Mutations at the modelled interface between a nanobody and a Rufibacter tibetensis restriction endonuclease

Target sequence (the endonuclease, possibly a single domain of it): MAKRIRKKEESADPVCALCEREVGFTTLHHLVPREEGGKHGPTAPLCQPCHSTIHLTFTNKELAVLYNSIPALREAEELQKYLHWVRTKRLDKITNRRGKRK

Starting nanobody sequence: QVQLVESGGGLVQAGGSLRLSCTASGRTFNILAMAWFRQAPGKEREFLATVRWGTGKTYYMDSVKGRFTISRDKGKNTVYLQMDSLKPEDTAVYYCTALIRTRGVREYWGQGTQVTVSS

Folding the sequences together gives this model.
């Protein structure tokens, strides 16, 4: 008798791979951007604030060469202020860009 | 001001091996990573592999994983690409790049070295 995994996501809210908060929604980030050949490579689920921030902070070449893993992104000097902020502030499980400017 | 000079390219038979080198000179105090790209005629430039300068951690694209090995020698400011089990489709100009912390991150590129793999 096999356990059925329910389609509904009530089993757990997704967790952002970068900031590690439980959030209402994630999107997949290609660790090496498509533009640098990563279309079929590994992905990580990120909340919208994290996903937007890394693409506003780094070029595609920087992502491919320097920040092609979640641990590398967490160590990036350019993200430290943001990561301290997002971890010390409670954000809603669902974050949309329009409602979270500031 | 940083210059990157690649060497080690050449002609090799399919199944053979080559080792590329790339030496960085100039203002190289804060190298973050060095990486290899290649470009075959008529194709877009392709990222292959990178090595983090401080930790030595590496990353490989699937197209070369298992056949190519990136390594570095910090004392010589040199990155290497060991290429094994070479195939004709590996024929390309191979470019070295370095990402260096200044005020921001600056990227530097070598002039490239030709690798030709005959069948």
């Amino acid at each position: 008798m096999a356990k059925r995994i329910r389609k509904k996501e009530e089993s757990a809210d997704p967790v952002c791979a970068l900031c590690e908060r439980e959030v209402g929604f994630t999107t997949l980030h290609h660790l090496v951007p498509r533009e640098e050949g990563g279309k079929h490579g590994p992905t990580a689920p990120l909340c919208q604030p994290c996903h937007s921030t890394i693409h506003l902070t780094f070029t595609n070449k920087e992502l491919a060469v320097l920040y092609n893993s979640i641990p590398a992104l967490r160590e990036a000097e350019e993200l430290q202020k943001y990561l301290h902020w997002v971890r010390t502030k409670r954000l809603d499980k669902i974050t949309n860009r329009r409602g979270k400017r500031k | 001001q940083v210059q990157l000079v690649e060497s080690g390219g050449g002609l090799v038979q399919a199944g053979g091996s080559l080792r590329l080198s790339c030496t960085a000179s100039g203002r190289t105090f804060n190298i973050l990573a060095m990486a290899w790209f290649r470009q075959a005629p008529g194709k877009e430039r392709e990222f292959l592999a990178t090595v983090r300068w401080g930790t030595g951690k590496t990353y490989y694209m699937d197209s070369v994983k298992g056949r190519f090995t990136i390594s570095r020698d910090k004392g010589k400011n040199t990155v290497y690409l060991q290429m094994d089990s070479l195939k004709p489709e590996d024929t390309a100009v191979y470019y070295c790049t370095a990402l260096i912390r200044t005020r921001g991150v600056r990227e530097y590129w070598g002039q490239g070295t030709q690798v030709t793999v005959s069948s």

The site centred on a helical stretch of the target containing K61, E62, A64, V65 and L66. Around it lay the loop residues V32, G37 and N68 and the acidic helical pair E77 and E78. The nanobody covered this surface with its three binding loops, CDR1 to CDR3, and part of its framework. Residues are numbered sequentially along each chain, not by an antibody scheme, and all mutations were in the nanobody.

Structures and outcomes alike were computed, not measured, with each effect resting on how a model rated the interface. Every variant was made from the running best and compared with it.

Y59N, in CDR2, was predicted to diminish binding. The tyrosine had rested against target V32 and N68, whereas the asparagine variant could not be placed reliably on the target. A short amide probably could not replace the ring's broad packing surface.

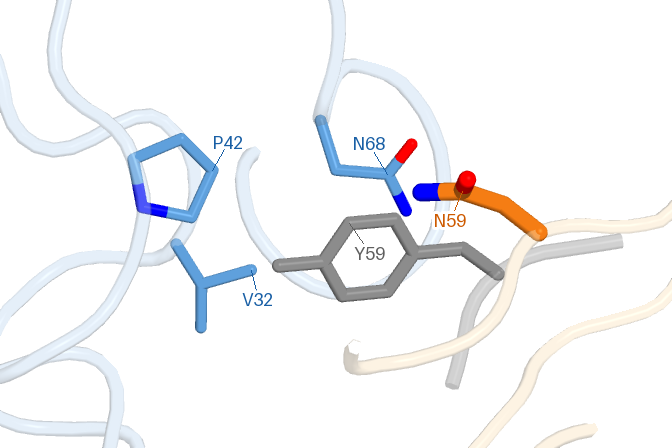
Y59N near target V32, P42 and N68, with the old side chain in gray, the new one in orange and target residues in blue. Dashes in these pictures mark polar contacts in a single prediction; the text follows the consensus of the predictions, so the two can differ.

I31M, in CDR1, gave a predicted gain and became the running best. Neither isoleucine nor the more flexible methionine made steady contact with the target, so the contacts did not explain the improvement.

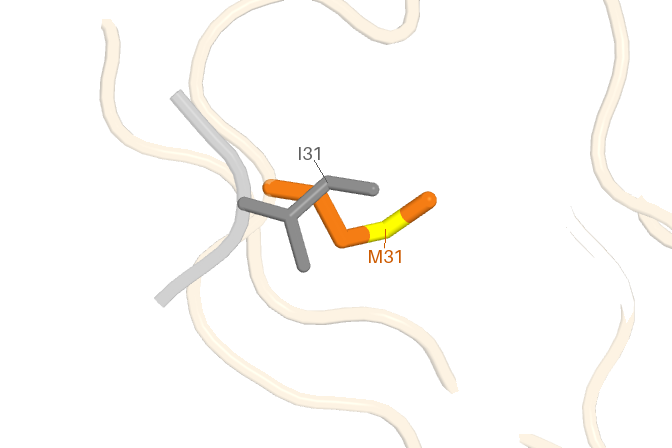
I31M, with no target residue close enough to be drawn.

L32T, at the next CDR1 position, was expected to be a much weaker binder. The leucine had lain against target L66, and with threonine the model found no dependable binding orientation. The shorter, more polar side chain was presumably a poor partner for a leucine.

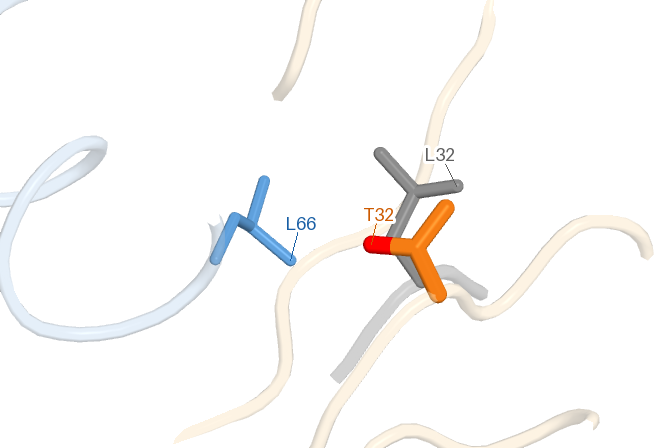
L32T beside target L66.

V105G, in CDR3, underperformed in silico. Valine had packed against target E62, while glycine held no steady contact. Removing the side chain probably left that surface uncovered and may also have loosened the loop.

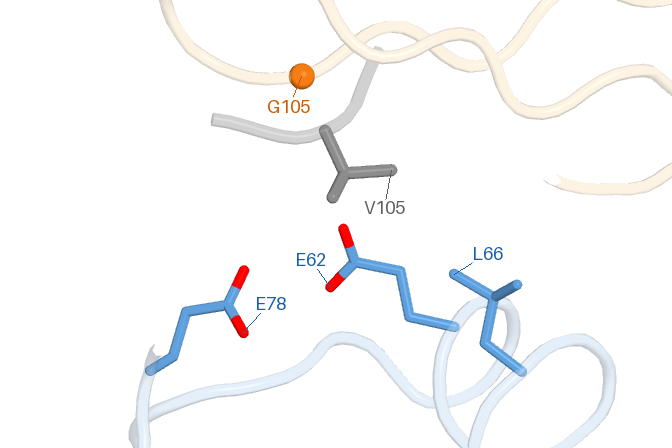
V105G with target E62, L66 and E78.

R52H+L99P+R101F, spanning CDR2 and CDR3, produced a large predicted loss. Nanobody R52 had packed on target L66 and hydrogen-bonded to its backbone, L99 had covered target E62, V65 and L66, and R101 had formed a salt bridge with target E78. The variant had no reliable docked structure, and the loss could not be assigned to any one mutation.

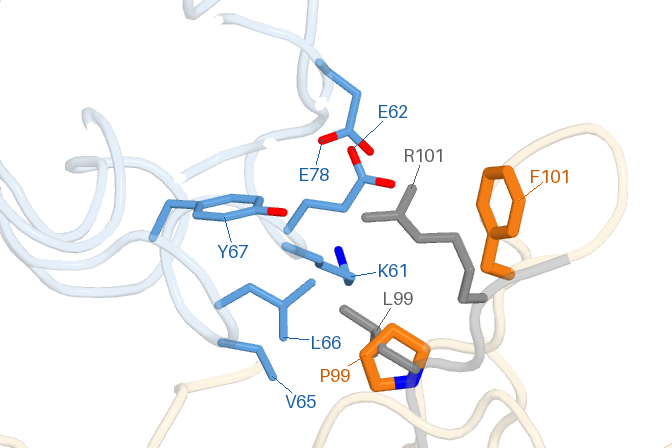
L99P and R101F laid onto the earlier design's pose, with target K61, E62, V65, L66, Y67 and E78.

Y59R was predicted to diminish binding sharply. Arginine still packed on target N68 and added a hydrogen bond to its backbone, but it lacked the tyrosine's contact with target V32. The new polar bond apparently did not make up for the lost nonpolar packing.

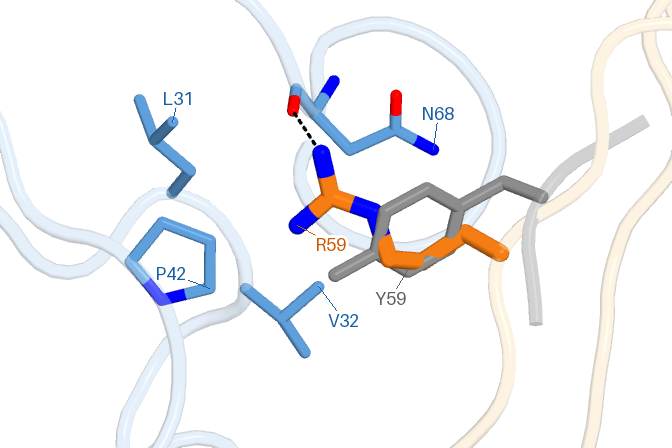
Y59R among target L31, V32, P42 and N68.

Y59W also underperformed by a wide margin in silico. Tryptophan touched target V32 and N68 as tyrosine had, but nanobody framework residue M61 lost its contact with target G37. The larger ring may have shifted this edge of the interface, so an aromatic side chain was not sufficient in itself.

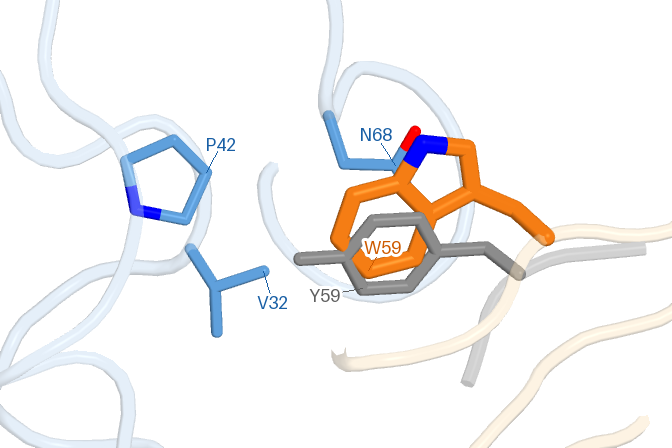
Y59W with target V32, P42 and N68.

T50S, in CDR2, was expected to be a weaker binder. Serine preserved both the hydrogen bond to the backbone of target V65 and the packing on that residue, although nanobody M61 again lost target G37. The threonine methyl group may have tightened the fit or held the hydroxyl in position.

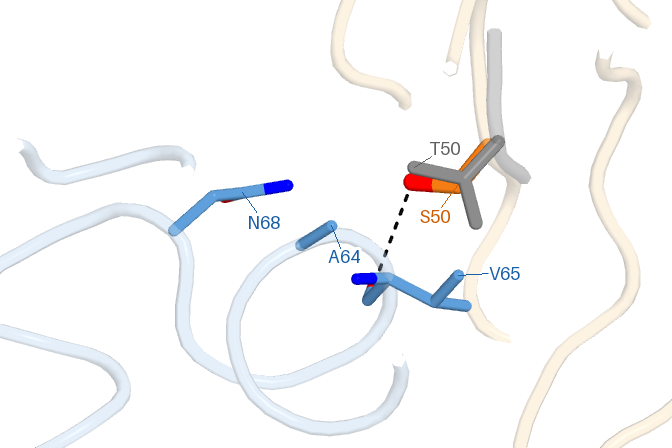
T50S next to target A64, V65 and N68.

T50L was predicted to be very harmful. The model could not settle on a complex for this variant. Leucine has no hydroxyl to offer the backbone of target V65 and is bulkier than threonine. Together with the serine result, this suggested a close-fitting position that favored both a hydrogen bond donor and threonine's shape.

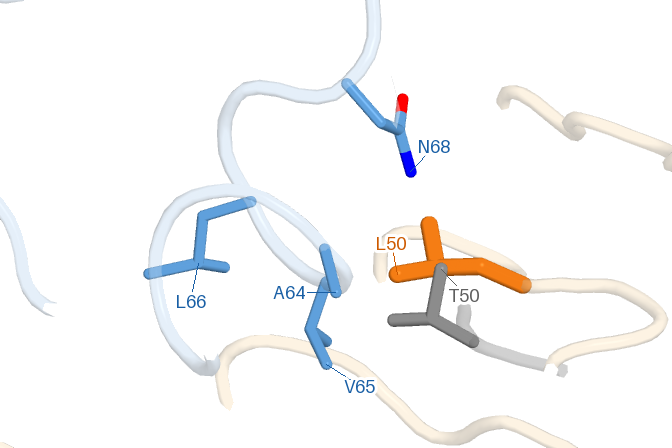
T50L with target A64, V65, L66 and N68.

Y59D led to a predicted loss. Aspartate kept the contact with target N68 but not with V32. In the nanobody framework, F37 gained a contact with target E36 while M61 lost target G37, hinting at a shifted fit. Tyrosine seemed to match this spot in both size and shape, and the small replacements cost less than the large ones.

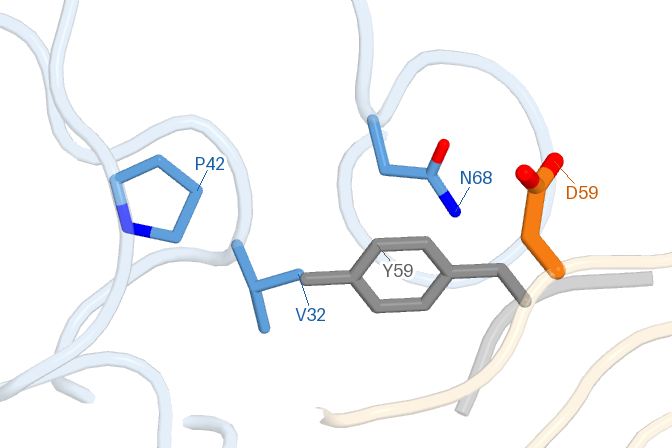
Y59D near target V32, P42 and N68.

R101N, in CDR3, was predicted to diminish binding. The arginine's salt bridge with target E78 disappeared, and asparagine made no lasting contact. A short, neutral side chain probably lacked both the reach and the charge that this acidic patch favored.

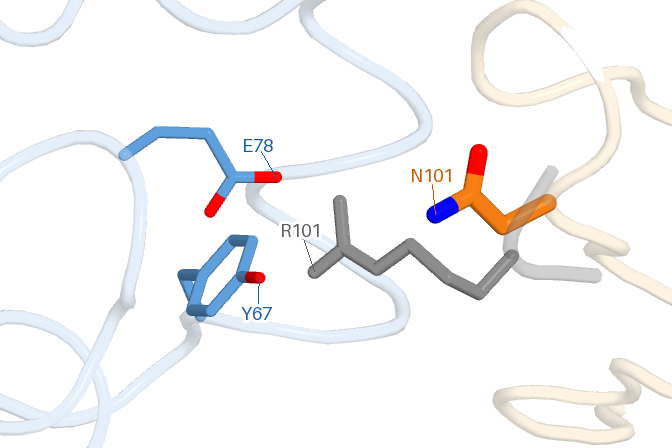
R101N with target Y67 and E78.

V105I+R106K+E107D, all in CDR3, outperformed the running best in silico and replaced it, carrying I31M along. Isoleucine kept the valine's contact with target E62 and also reached L66. Position 106 had no steady contact before or after, and the shorter D107 gave up the glutamate's packing on target K61. Elsewhere, nanobody R101 gained packing on target E77, and F47 lost target V32. Fuller coverage of L66 was a plausible cause, but no variant isolated it.

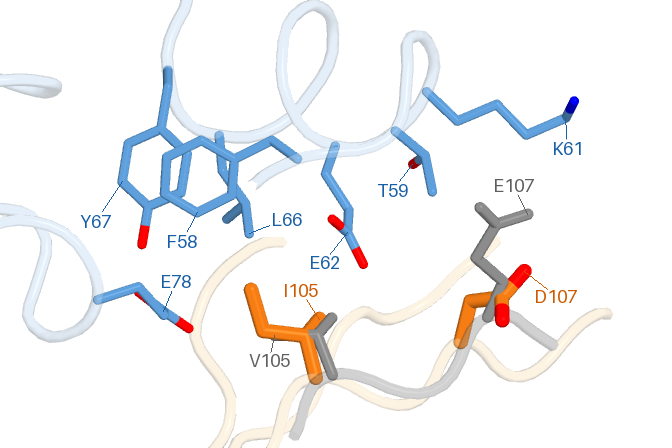
V105I and E107D with target F58, T59, K61, E62, L66, Y67 and E78.

L32I+R52F+I105V, with a mutation in each CDR, was expected to be a far weaker binder. All three original side chains had touched target L66, and no trustworthy arrangement emerged without them. Phenylalanine could not supply the arginine's hydrogen bond to the L66 backbone, although the individual effects were not separable.

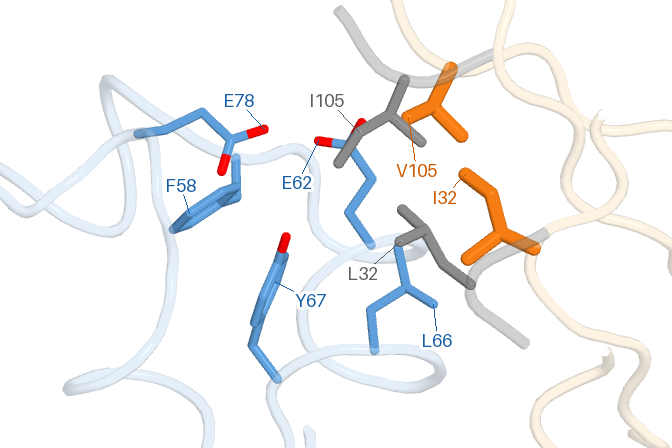
I105V and L32I with target F58, E62, L66, Y67 and E78.

L32R resulted in a large predicted loss. Arginine still packed on target L66 and added a hydrogen bond to Y67, while nanobody A33 and F47 regained contacts with target L66 and V32, respectively. These contacts did not account for the outcome. One possibility, consistent with L32T, was that a polar or charged group sat poorly beside the nonpolar L66.

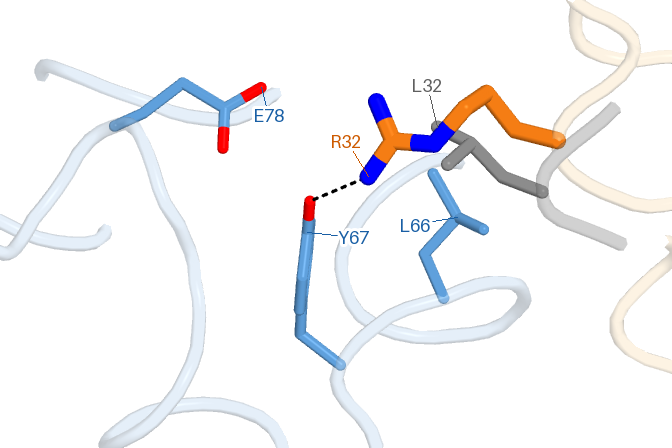
L32R with target L66, Y67 and E78.

I105M was predicted to be harmful. Methionine touched target E62 and L66 just as isoleucine had, and nanobody A33 picked up L66 as well, so no missing contact explained the result. The stiffer, branched isoleucine may simply have filled the space better.

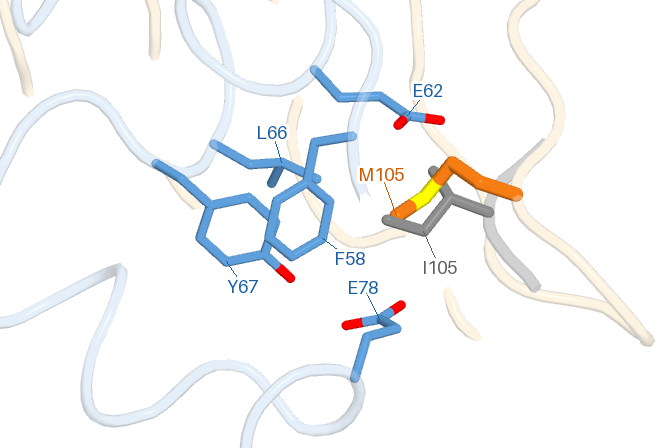
I105M among target F58, E62, L66, Y67 and E78.

L32E+L99P+R101N fell far short of the running best in silico. Glutamate only grazed target L66 and Y67, proline kept V65 and L66 but lost E62, and asparagine gave up the salt bridges with E77 and E78. R101N alone had already been unfavorable in an earlier background, but the share of each mutation here was unknown.

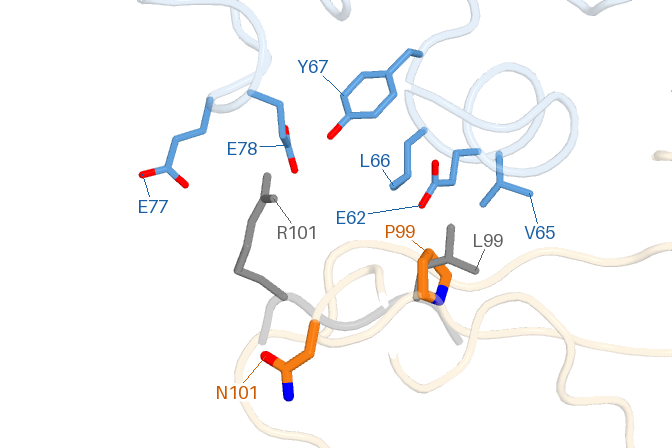
L99P and R101N with target E62, V65, L66, Y67, E77 and E78.

L99T, in CDR3, was predicted to diminish binding greatly. Of the leucine's partners, target E62, V65 and L66, threonine retained only L66. Nanobody F47 regained target V32, but D107 came close to the like-charged target E62. The smaller side chain probably left the middle of the interface underfilled, with charge repulsion perhaps adding to the cost.

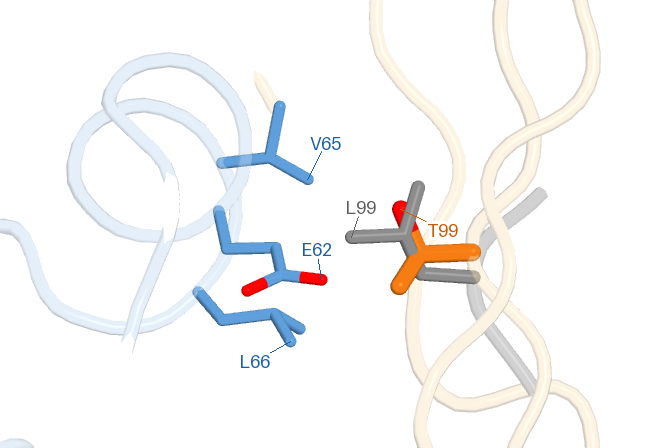
L99T facing target E62, V65 and L66.

L99F was predicted to boost binding and became the running best. Phenylalanine kept the contacts with target E62, V65 and L66 and extended to K61. Its broad ring probably covered more of the helix face, including the hydrocarbon portions of the lysine and glutamate side chains.

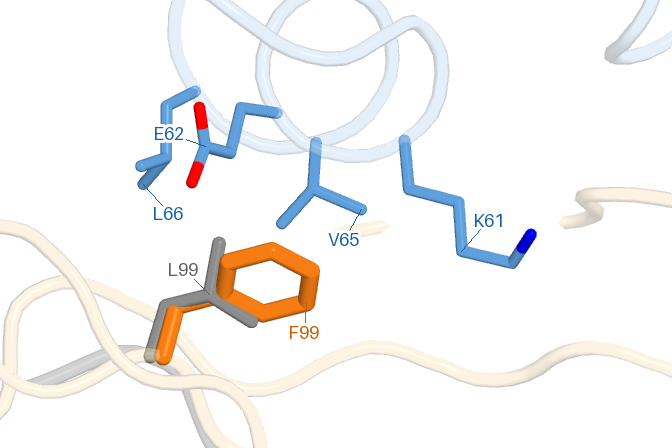
L99F facing target K61, E62, V65 and L66.

F99D brought a large predicted loss. The packing across target K61, E62, V65 and L66 gave way to a complex that could not be modelled with certainty. Aspartate would put a small, charged group against nonpolar residues and near the acidic E62. As with threonine, the result suggested a need for hydrophobic bulk here.

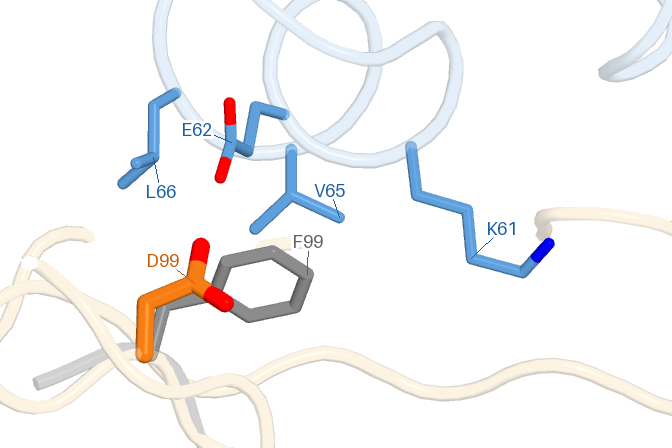
F99D laid onto the earlier design's pose, with target K61, E62, V65 and L66.

The best design overall carried I31M+L99F+V105I+R106K+E107D. It was expected to be a much stronger binder than the starting nanobody, and its interface was modelled with confidence.

Final nanobody sequence: QVQLVESGGGLVQAGGSLRLSCTASGRTFNMLAMAWFRQAPGKEREFLATVRWGTGKTYYMDSVKGRFTISRDKGKNTVYLQMDSLKPEDTAVYYCTAFIRTRGIKDYWGQGTQVTVSS

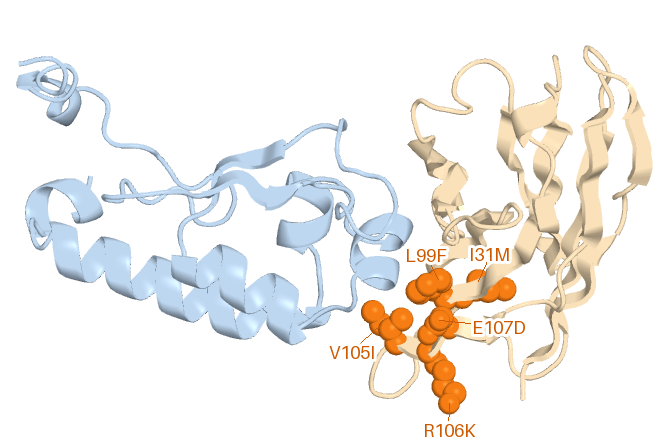
The whole final complex, with the target in pale blue, the nanobody in pale orange and the side chains that differ from the start as orange spheres.

Taken together, the predictions favored close hydrophobic coverage of the target helix around V65 and L66. The preferred nanobody residues were a large aromatic at 99, leucine at 32 and a branched aliphatic at 105, where isoleucine came in as part of a combined change. Framework residues A35, F37, F47, M61 and W109 completed the packing but were not varied. Methionine was favored at 31 for no evident structural reason.

Around this core, the favored design used T50 and R52 to hydrogen-bond to the backbone of target V65 and L66, although R52 was never changed alone. It also kept tyrosine at 59 against target V32 and N68, and a long, positive side chain at 101 for target E77 and E78. The predictions argued against small or charged residues at 99, polar ones at 32, glycine or methionine at 105, and the larger or smaller substitutes tried at 50 and 59. Extra hydrogen bonds did not rescue the arginine variants at 32 and 59, so the models favored keeping a good side-chain fit over adding polar contacts.